Mutating a minibinder against a Herbidospora alpha/beta fold hydrolase

The target is an alpha/beta fold hydrolase from Herbidospora.

Target sequence: MLAGVVPAHAAEAAPGRVCPVKPTVVLVHGAWADTSSWAGEVAALQRSGHTARAVGNPLRDLTSDAQTVRDFLDTVRGPVVLVGHSYGGSVITNAATGDPDVKALVYVDAAAPAAGENTMQLSGAGSALGGQPETLYDQAAAPGTTAKDLYLKKDVFQNSFAQDLPKTRSAGLWATQRAASTAAFMTPSKEPAWKTVPSWYFIASGDKIIVPESQRAMAKRAKSKVTEFDGGSHLALISHPEAVTRVIEDAICSLR

Starting minibinder: GDSVLKEDDDFTATVRYDEDKKRVIVKVKKKGNKDKKIKPPNLFYFVEDDEDDPDYFYVNLNLGVTIYDGDDIDEKGASLTLRVKRKK

Modelled complex:
């Protein structure tokens, strides 16, 4: 007997980007920030079906901060794309060395130090952090150490850290910043993971903290695949999360 | 007087703490190759009390110097701790 063909009415989903490997994306925030810095990237990655986790960075010293991330990575199965913002770039550079599960590094307005370099020396000529500390930071004593906890002053935060955000948003971010220890910035980096792990580098041309010229030099040395974003600020991961997510997705889809 | 913070093939950096102004003063003097350009340095520092002697404090400083050699950019750093006697 004749079989009737009933047309199927299915709304065809727009094809997403096809990536052969499904890594865990691990996101590491920088100084004066917290895991919420990645909220936009996490949302975008999850909408695309990716696993993303932001890890708390203690902001104490580079050695122990890198160990904190390494200990978190030990709980993650399978391949990892490791993402660092700002000082978090120094953290991932040290945390990933010798970990065969870390398949890609993504630097976002970040430092990518070589062995012996500390994060502060990599800020570059004309960095807003090049001024007198009394004009830049509130400095607090910290228990159990002679190192100081640094908080960015509000005008520095709003005018140089987050200048592409509305003042009401940047005021809130300033008010909820996490202290960064002077020890975090002064600890020399060890053997860099970028010597053996392929890397991507997102550079906002409006970054006043780690100046774009310094980031270009670090990216060239690390042989990173560079994306320059016209404008933005040091907090472009907050103000332009879709542009940053696109670079993370490039790294994800490079995995084979 | 001034202390030598870094002696490099491309520059000399000296530093002092100006106690009257409560500021670090850094001087970078270019050396050698005229084709290289040196941008104004970045300076980061913080002050710590000397817990053993209240007449003194430490200035912990870090210097970044950006050197241009044509298209090549080199970021050089140095650090130094100064022990400074307080004025009374």
């Amino acid at each position: 007997m004749l079989a009737g063909v009933v047309p199927a009415h299915a709304a065809e989903a727009a094809p997403g980007r096809v990536c052969p490997v499904k890594p865990t994306v691990v996101l590491v925030h920088g100084a004066w920030a917290d895991t919420s810095s990645w909220a936009g990237e996490v949302a975008a990655l999850q909408r695309s079906g990716h696993t993303a986790r932001a890890v708390g960075n203690p902001l104490r010293d580079l050695t122990s901060d890198a160990q904190t991330v390494r200990d978190f990575l030990d709980t993650v199965r399978g391949p990892v794309v490791l993402v660092g913002h700002s000082y978090g770039g120094s953290v991932i550079t040290n945390a990933a060395t010798g970990d065969p599960d870390v398949k890609a590094l993504v630097y976002v307005d970040a430092a990518a130090p070589a062995a012996g370099e500390n994060t502060m020396q990599l800020s570059g000529a004309g960095s807003a952090l090049g001024g007198q500390p009394e004009t830049l930071y509130d400095q607090a004593a910290a228990p159990g150490t002679t190192a100081k906890d640094l908080y960015l002053k509000k005008d520095v935060f709003q005018n140089s850290f987050a200048q592409d955000l509305p003042k009401t948003r940047s005021a809130g971010l300033w008010a909820t910043q996490r202290a960064a220890s002077t020890a975090a910035f002064m600890t020399p980096s060890k053997e860099p993971a970028w010597k053996t792990v392929p890397s991507w580098y997102f550079i906002a041309s409006g970054d006043k903290i780690i100046v774009p010229e310094s980031q270009r030099a670090m990216a060239k040395r690390a042989k990173s695949k560079v994306t320059e974003f016209d404008g933005g600020s040091h907090l472009a991961l907050i103000s332009h999360p879709e542009a940053v997510t696109r670079v993370i997705e490039d790294a994800i889809c490079s995995l084979r | 007087g001034d202390s030598v913070l870094k002696e490099d093939d491309d520059f000399t950096a000296t530093v002092r703490y100006d106690e009257d102004k409560k500021r670090v003063i850094v001087k970078v003097k270019k050396k050698g190759n005229k084709d290289k350009k040196i941008k104004p340095p970045n300076l980061f520092y913080f002050v710590e009390d000397d817990e053993d002697d209240p007449d003194y404090f430490y200035v912990n400083l870090n210097l970044g110097v950006t050197i241009y050699d044509g298209d090549d950019i080199d970021e050089k750093g140095a650090s130094l701790t100064l022990r400074v006697k307080r004025k009374k």

All structures and effects described here come from computation rather than experiment.

1. The first candidate is Y45F+D72W+G77L. Binder Y45 hydrogen-bonds to target Q132 and rests against it and P133, D72 forms a salt bridge with target K220, and G77 grazes target Q121. The short version: likely worse binding, so the start remains the working design. No reliable pose emerges. Losing two polar interactions could be responsible, as could crowding where the glycine was.

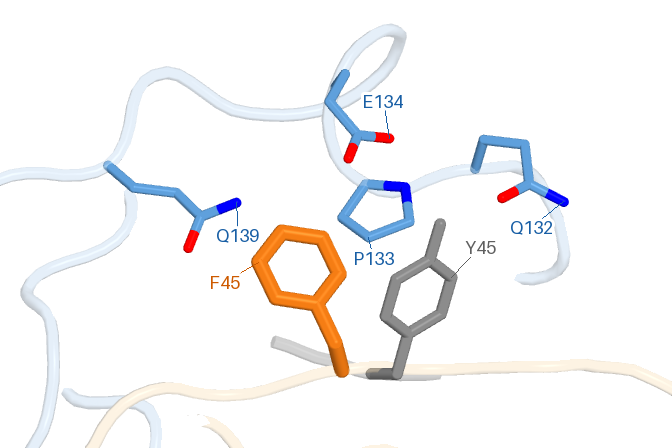
Y45F overlaid on the earlier pose near target Q132 and P133, with the old side chain gray, the new one orange and target residues blue. Dashes in these pictures mark polar contacts in a single prediction; the text follows the consensus of the predictions, so the two can differ.

2. Next is V26N+F44P+E75F. Binder V26 has no steady contact, F44 sits against target M120, Y137, L150 and M186, and E75 touches target L122 and hydrogen-bonds to S214. Our calculations indicate that this disfavors complex formation, and the binder's placement becomes uncertain. Proline lacks a backbone NH and may disrupt the binder's fourth strand, while phenylalanine cannot replace the glutamate's hydrogen bond.

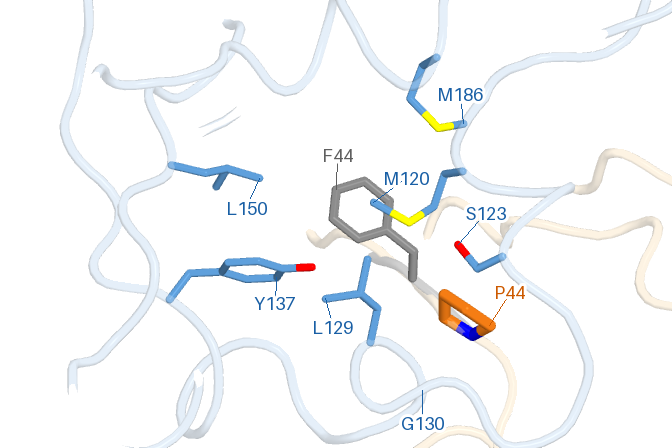
F44P with target M120, Y137, L150 and M186.

3. F44Y+I73G+E75D alters binder F44 on that hydrophobic patch, I73 against target A217, and E75 beside target S214. We flag it as probably looser than the working design. With no dependable pose, I can only suggest that the added hydroxyl is awkward to bury, or that the two shortened side chains no longer reach the target helix.

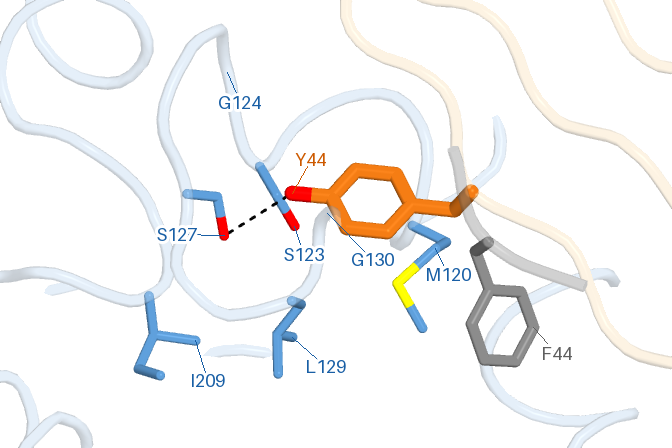
F44Y with target M120, S123, L129 and G130.

4. In V24Y+F46N+Y68N, binder V24 only brushes target Q132, F46 lies on target T182 and M186, and Y68 hydrogen-bonds to target E213. The interaction is predicted to weaken, and no convincing complex forms in the model. Trading two aromatic rings for small amides plausibly gives up too much contact surface.

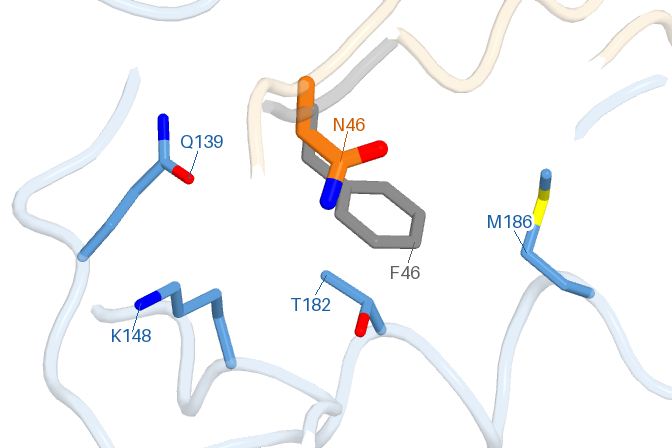
F46N overlaid on the earlier pose, near target T182 and M186.

5. L43K+E48D+G64N changes binder L43, at the edge of the target's L129–G131 loop, E48, which hydrogen-bonds to target T146, and G64, just within reach of target Q121. This variant should bind less tightly than the working design, by prediction. Its pose is unresolved, but a small or nonpolar residue may be needed at 43 or 64 despite their faint contacts.

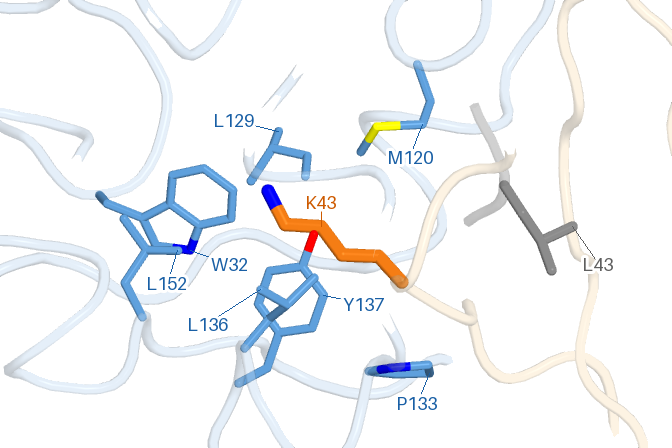
L43K overlaid on the earlier pose, near target L129, P133 and Y137.

6. F46K+E51A+L63M replaces the binder ring on target T182 and M186, plus two residues that scarcely meet the target, E51 near its T146 and L63 near its Q121. The computed call: worse, without a trustworthy pose. F46K is my main suspect, since it puts a charge on a largely nonpolar surface, though it is not tested alone.

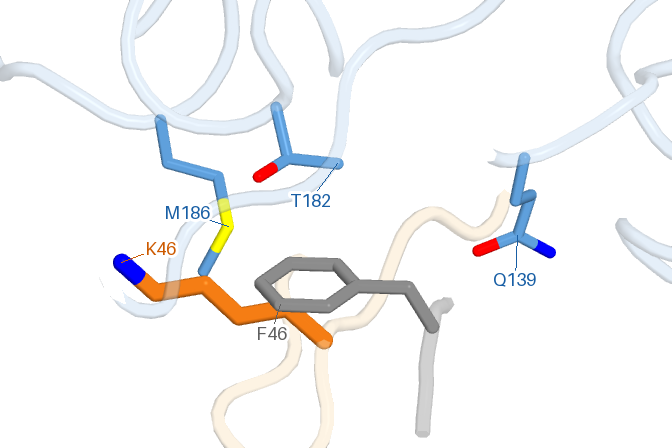
F46K with target Q139, T182 and M186.

7. L43I+F44Y+Y45V changes consecutive residues on the binder's fourth strand, which face the target's L129–G131 loop, its M120 patch and its Q132 and P133, respectively. In short, binding is likely worse. The model finds no settled arrangement. Tyrosine at 44 again accompanies a loss, but valine at 45 also removes a broad ring, so the blame cannot be divided.

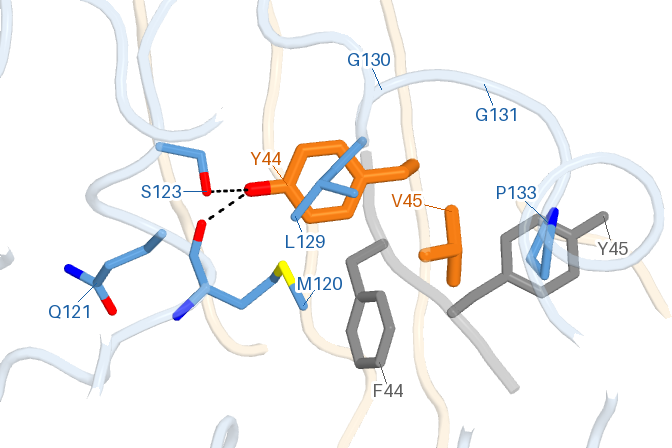
F44Y and Y45V with target M120, L129, G131 and P133.

8. Now comes V24A+E48H+N62K. Binder V24 skims target Q132, E48 hydrogen-bonds to target T146, and N62 hydrogen-bonds to target N118 while touching M186. The calculations suggest that complex formation is disfavored, and they leave the docking uncertain. A long, charged lysine may be a poor substitute for a compact amide that both donates and accepts hydrogen bonds.

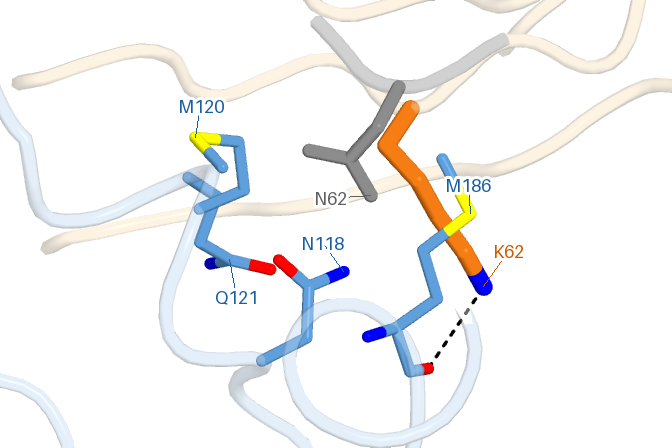
N62K with target N118, M120, Q121 and M186.

9. K39V+F44A+V47E involves binder K39 against target A125, F44 on the hydrophobic patch, and V47, marginally near target K148. We flag this one as probably indistinguishable from the working design, which stays. V39 still meets target A125, A44 keeps only target M120, and E47 finds no steady partner. The pose shifts: binder F46 reaches target M120 and L43 makes a backbone hydrogen bond with target G131, while some contacts of binder N62, T66 and Y68 disappear. The ring at 44 thus appears dispensable when the binder can reseat.

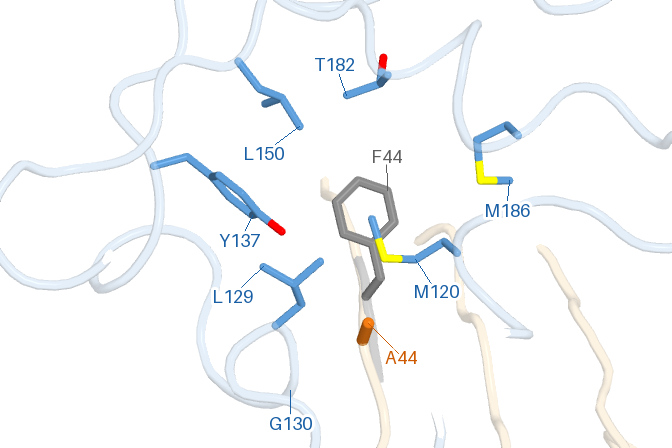
F44A with target M120, Y137, L150 and M186.

10. In R23P+L43T+E51A, binder R23 leans on target Q132, while L43 and E51 make only glancing contact with the target's L129–G131 loop and T146. The modelled interaction is weakened, and no clear pose survives. Proline in the binder's third strand could disturb the sheet itself, which may matter more than the lost contact.

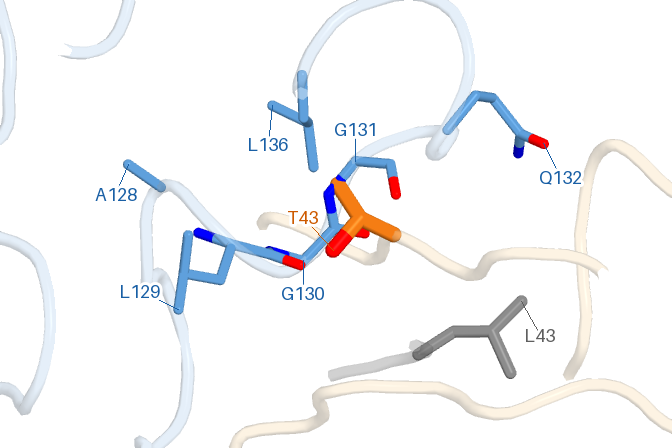
L43T overlaid on the earlier pose, near target L129, G130 and G131.

11. R23I+F44H+L61W changes binder R23 at target Q132, F44 on the hydrophobic patch, and L61, which hardly reaches target M186. The prediction is that it should bind less tightly than the working design. There is no firm pose to inspect. Histidine's polar ring may suit the patch poorly, or tryptophan may be too large at 61.

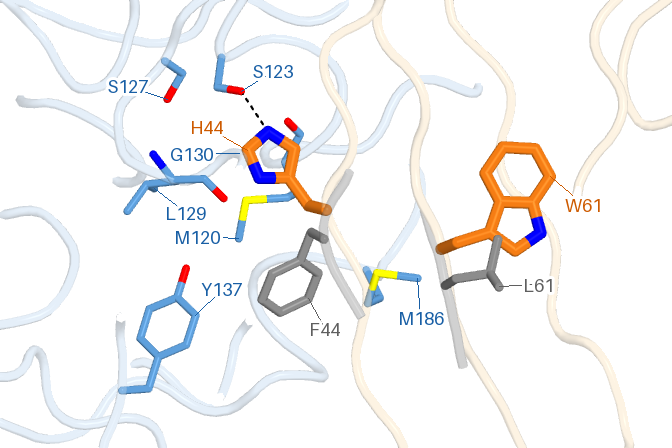
F44H and L61W with target M120, L129, Y137 and M186.

12. L43E+F44E+L63I alters the binder residues beside the target's L129–G131 loop, on its M120 patch and loosely next to its Q121. The predicted call: worse, with the binder's position undetermined. Adjacent carboxylates would probably be costly to strip of water against methionine and leucine side chains.

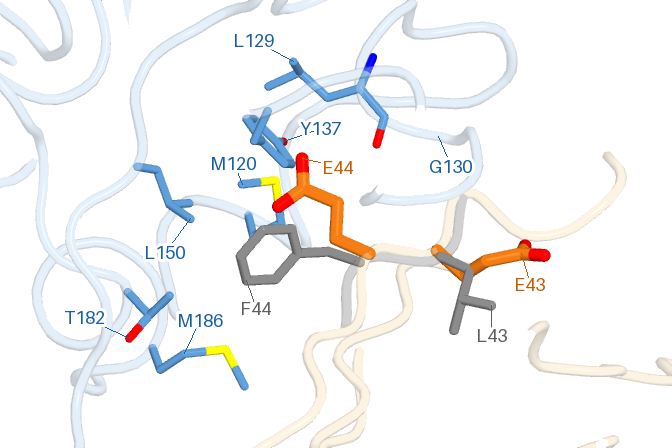
F44E and L43E overlaid on the earlier pose, near target M120, L129 and Y137.

13. F44M+E48L+G64A replaces binder F44 on the patch, E48 with its hydrogen bond to target T146, and G64 near target Q121. The short version: likely much better binding, and this becomes the working design. The pose shifts, putting M44 against target M120, S123 and L129, L48 on target T182 and M186, and A64 on target G124 and A125. Binder N42 gains hydrogen bonds to the backbone of target A125 and S127, while R23, K39 and N62 each give up a contact. Flexible methionine and added nonpolar surface plausibly let the sheet settle more snugly, though no single mutation can be credited.

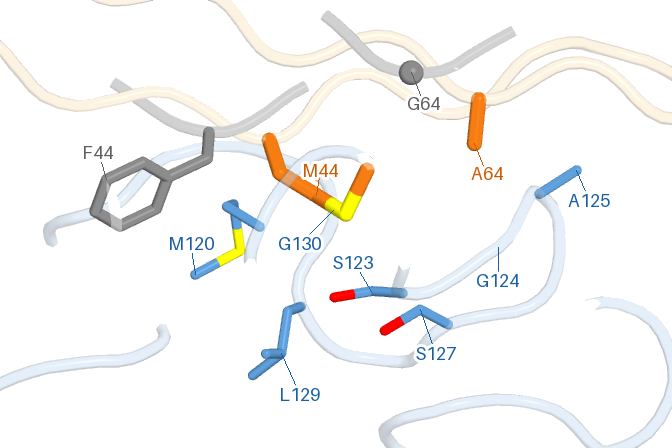
F44M and G64A with target M120, G124, A125 and L129.

14. On that background comes L43V+L61A+G77S. Binder L43 now has a backbone hydrogen bond with target G131, L61 has no steady contact, and G77 lightly touches target Q121. Our calculations indicate that this favors complex formation, and all three mutations join the working design. V43 keeps the backbone bond, A61 stays clear of the target, and S77 rests against target Q121 and hydrogen-bonds to it. Binder E75 gains target A217, while A64 loses target A125. The serine offers the most visible explanation, but valine's preference for strands could also help.

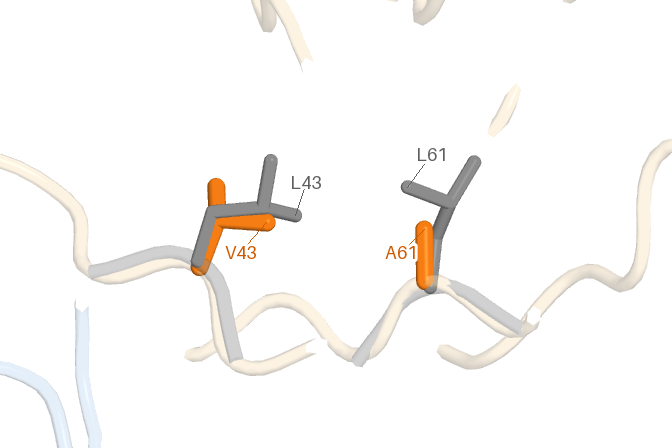
L43V and L61A, with no target residue close enough to be drawn.

15. M44F+N60F+A64K changes binder M44 against target M120 and L129, N60 on target M186, and A64 against target G124. We flag it as probably far looser than the working design, and it is dropped. No credible pose remains. I suspect that lysine cannot fit where alanine lies so close to the target loop, although either new ring might also crowd the interface.

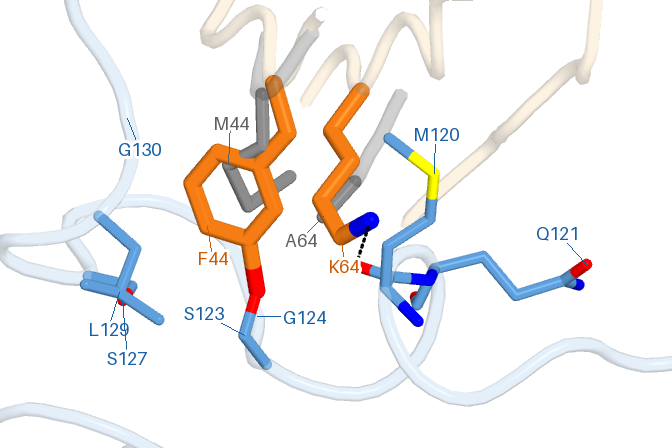
M44F and A64K with target M120, Q121, G124 and L129.

16. In L48Y+D49N+S79P, binder L48 covers target T182 and M186, D49 grazes target T146, and S79 hydrogen-bonds to target N118. The interaction is predicted to be greatly weakened, so the working design stands. Y48 touches target T146 and hydrogen-bonds to T182 but leaves M186. N49 has no steady partner, and P79 meets target Q121 without the bond to N118. Binder Y45, A64 and S77 even gain contacts, so the contacts alone hardly explain so large a drop. Proline may be straining the sixth strand.

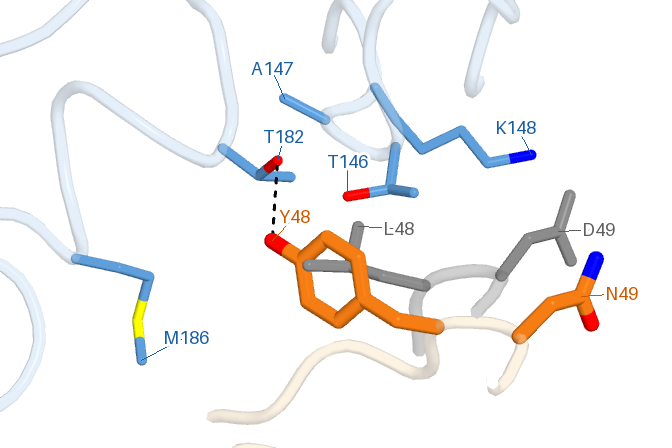
L48Y and D49N with target T146, T182 and M186.

17. M44F+Y45F+N60Q alters binder M44 at target M120 and L129, Y45 on target Q132 and P133, and N60 on target M186. By prediction it should bind about as well as the working design, which is retained. F44 spreads over target M120, S123, S127, L129 and G130, F45 keeps the tyrosine's partners, and Q60 adds a hydrogen bond to the backbone of target M186. Binder D49 gains target T146, and E75 loses target S214. The hydroxyl at 45 seems unnecessary here, and phenylalanine's acceptability at 44 points toward N60F or A64K as the trouble in candidate 15.

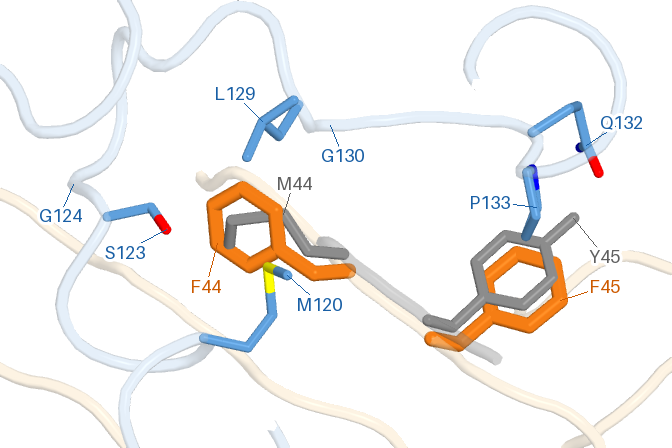
M44F and Y45F with target M120, L129, Q132 and P133.

The best design overall is candidate 14, which carries L43V+F44M+E48L+L61A+G64A+G77S. It is predicted to bind far better than the start, with a confidently modelled interface.

Final sequence: GDSVLKEDDDFTATVRYDEDKKRVIVKVKKKGNKDKKIKPPNVMYFVLDDEDDPDYFYVNANLAVTIYDGDDIDEKSASLTLRVKRKK

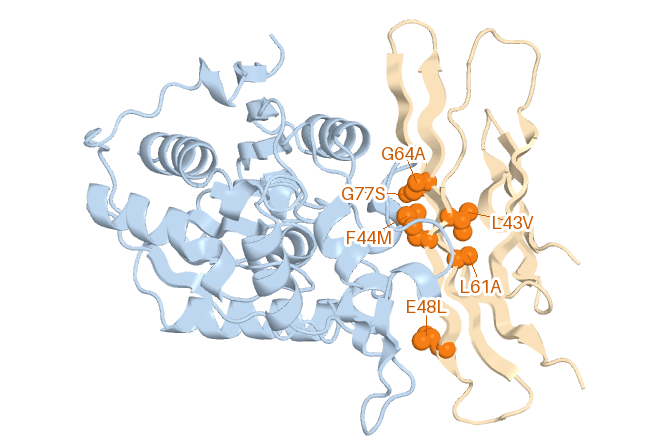
The final complex, with the target pale blue, the binder pale orange and side chains that differ from the start shown as orange spheres.

Because mutations always came in groups, preferences at individual positions are inferences. The predictions favor a nonpolar face on the binder's fourth strand. F46 is its center, touching target M120, Y137, L150, T182, F185 and M186, flanked by M44 on target M120 and L129 and by L48 on target T182 and M186. Position 44 accommodates methionine, phenylalanine or alanine, depending on context. Position 45 appears to want an aromatic ring against target Q132 and P133.

Around that face, the models favor compact residues and well-placed hydrogen bonds. Binder N42 bonds to the backbone of target G124, A125 and S127, V43 pairs through its backbone with target G131, and a small A64 fits against target G124. Binder N62 and S79 bond to target N118, and S77 to target Q121. At the edge, binder E75 lies along the target helix at E213, S214 and A217, and K39 forms a salt bridge with target E213.

The predictions argue against polar or charged side chains at 44, 46 and 48, anything bulky at 64, and proline within the strands. They also give no reward for extra contacts as such, since a new hydrogen bond can accompany unchanged or much weaker predicted binding.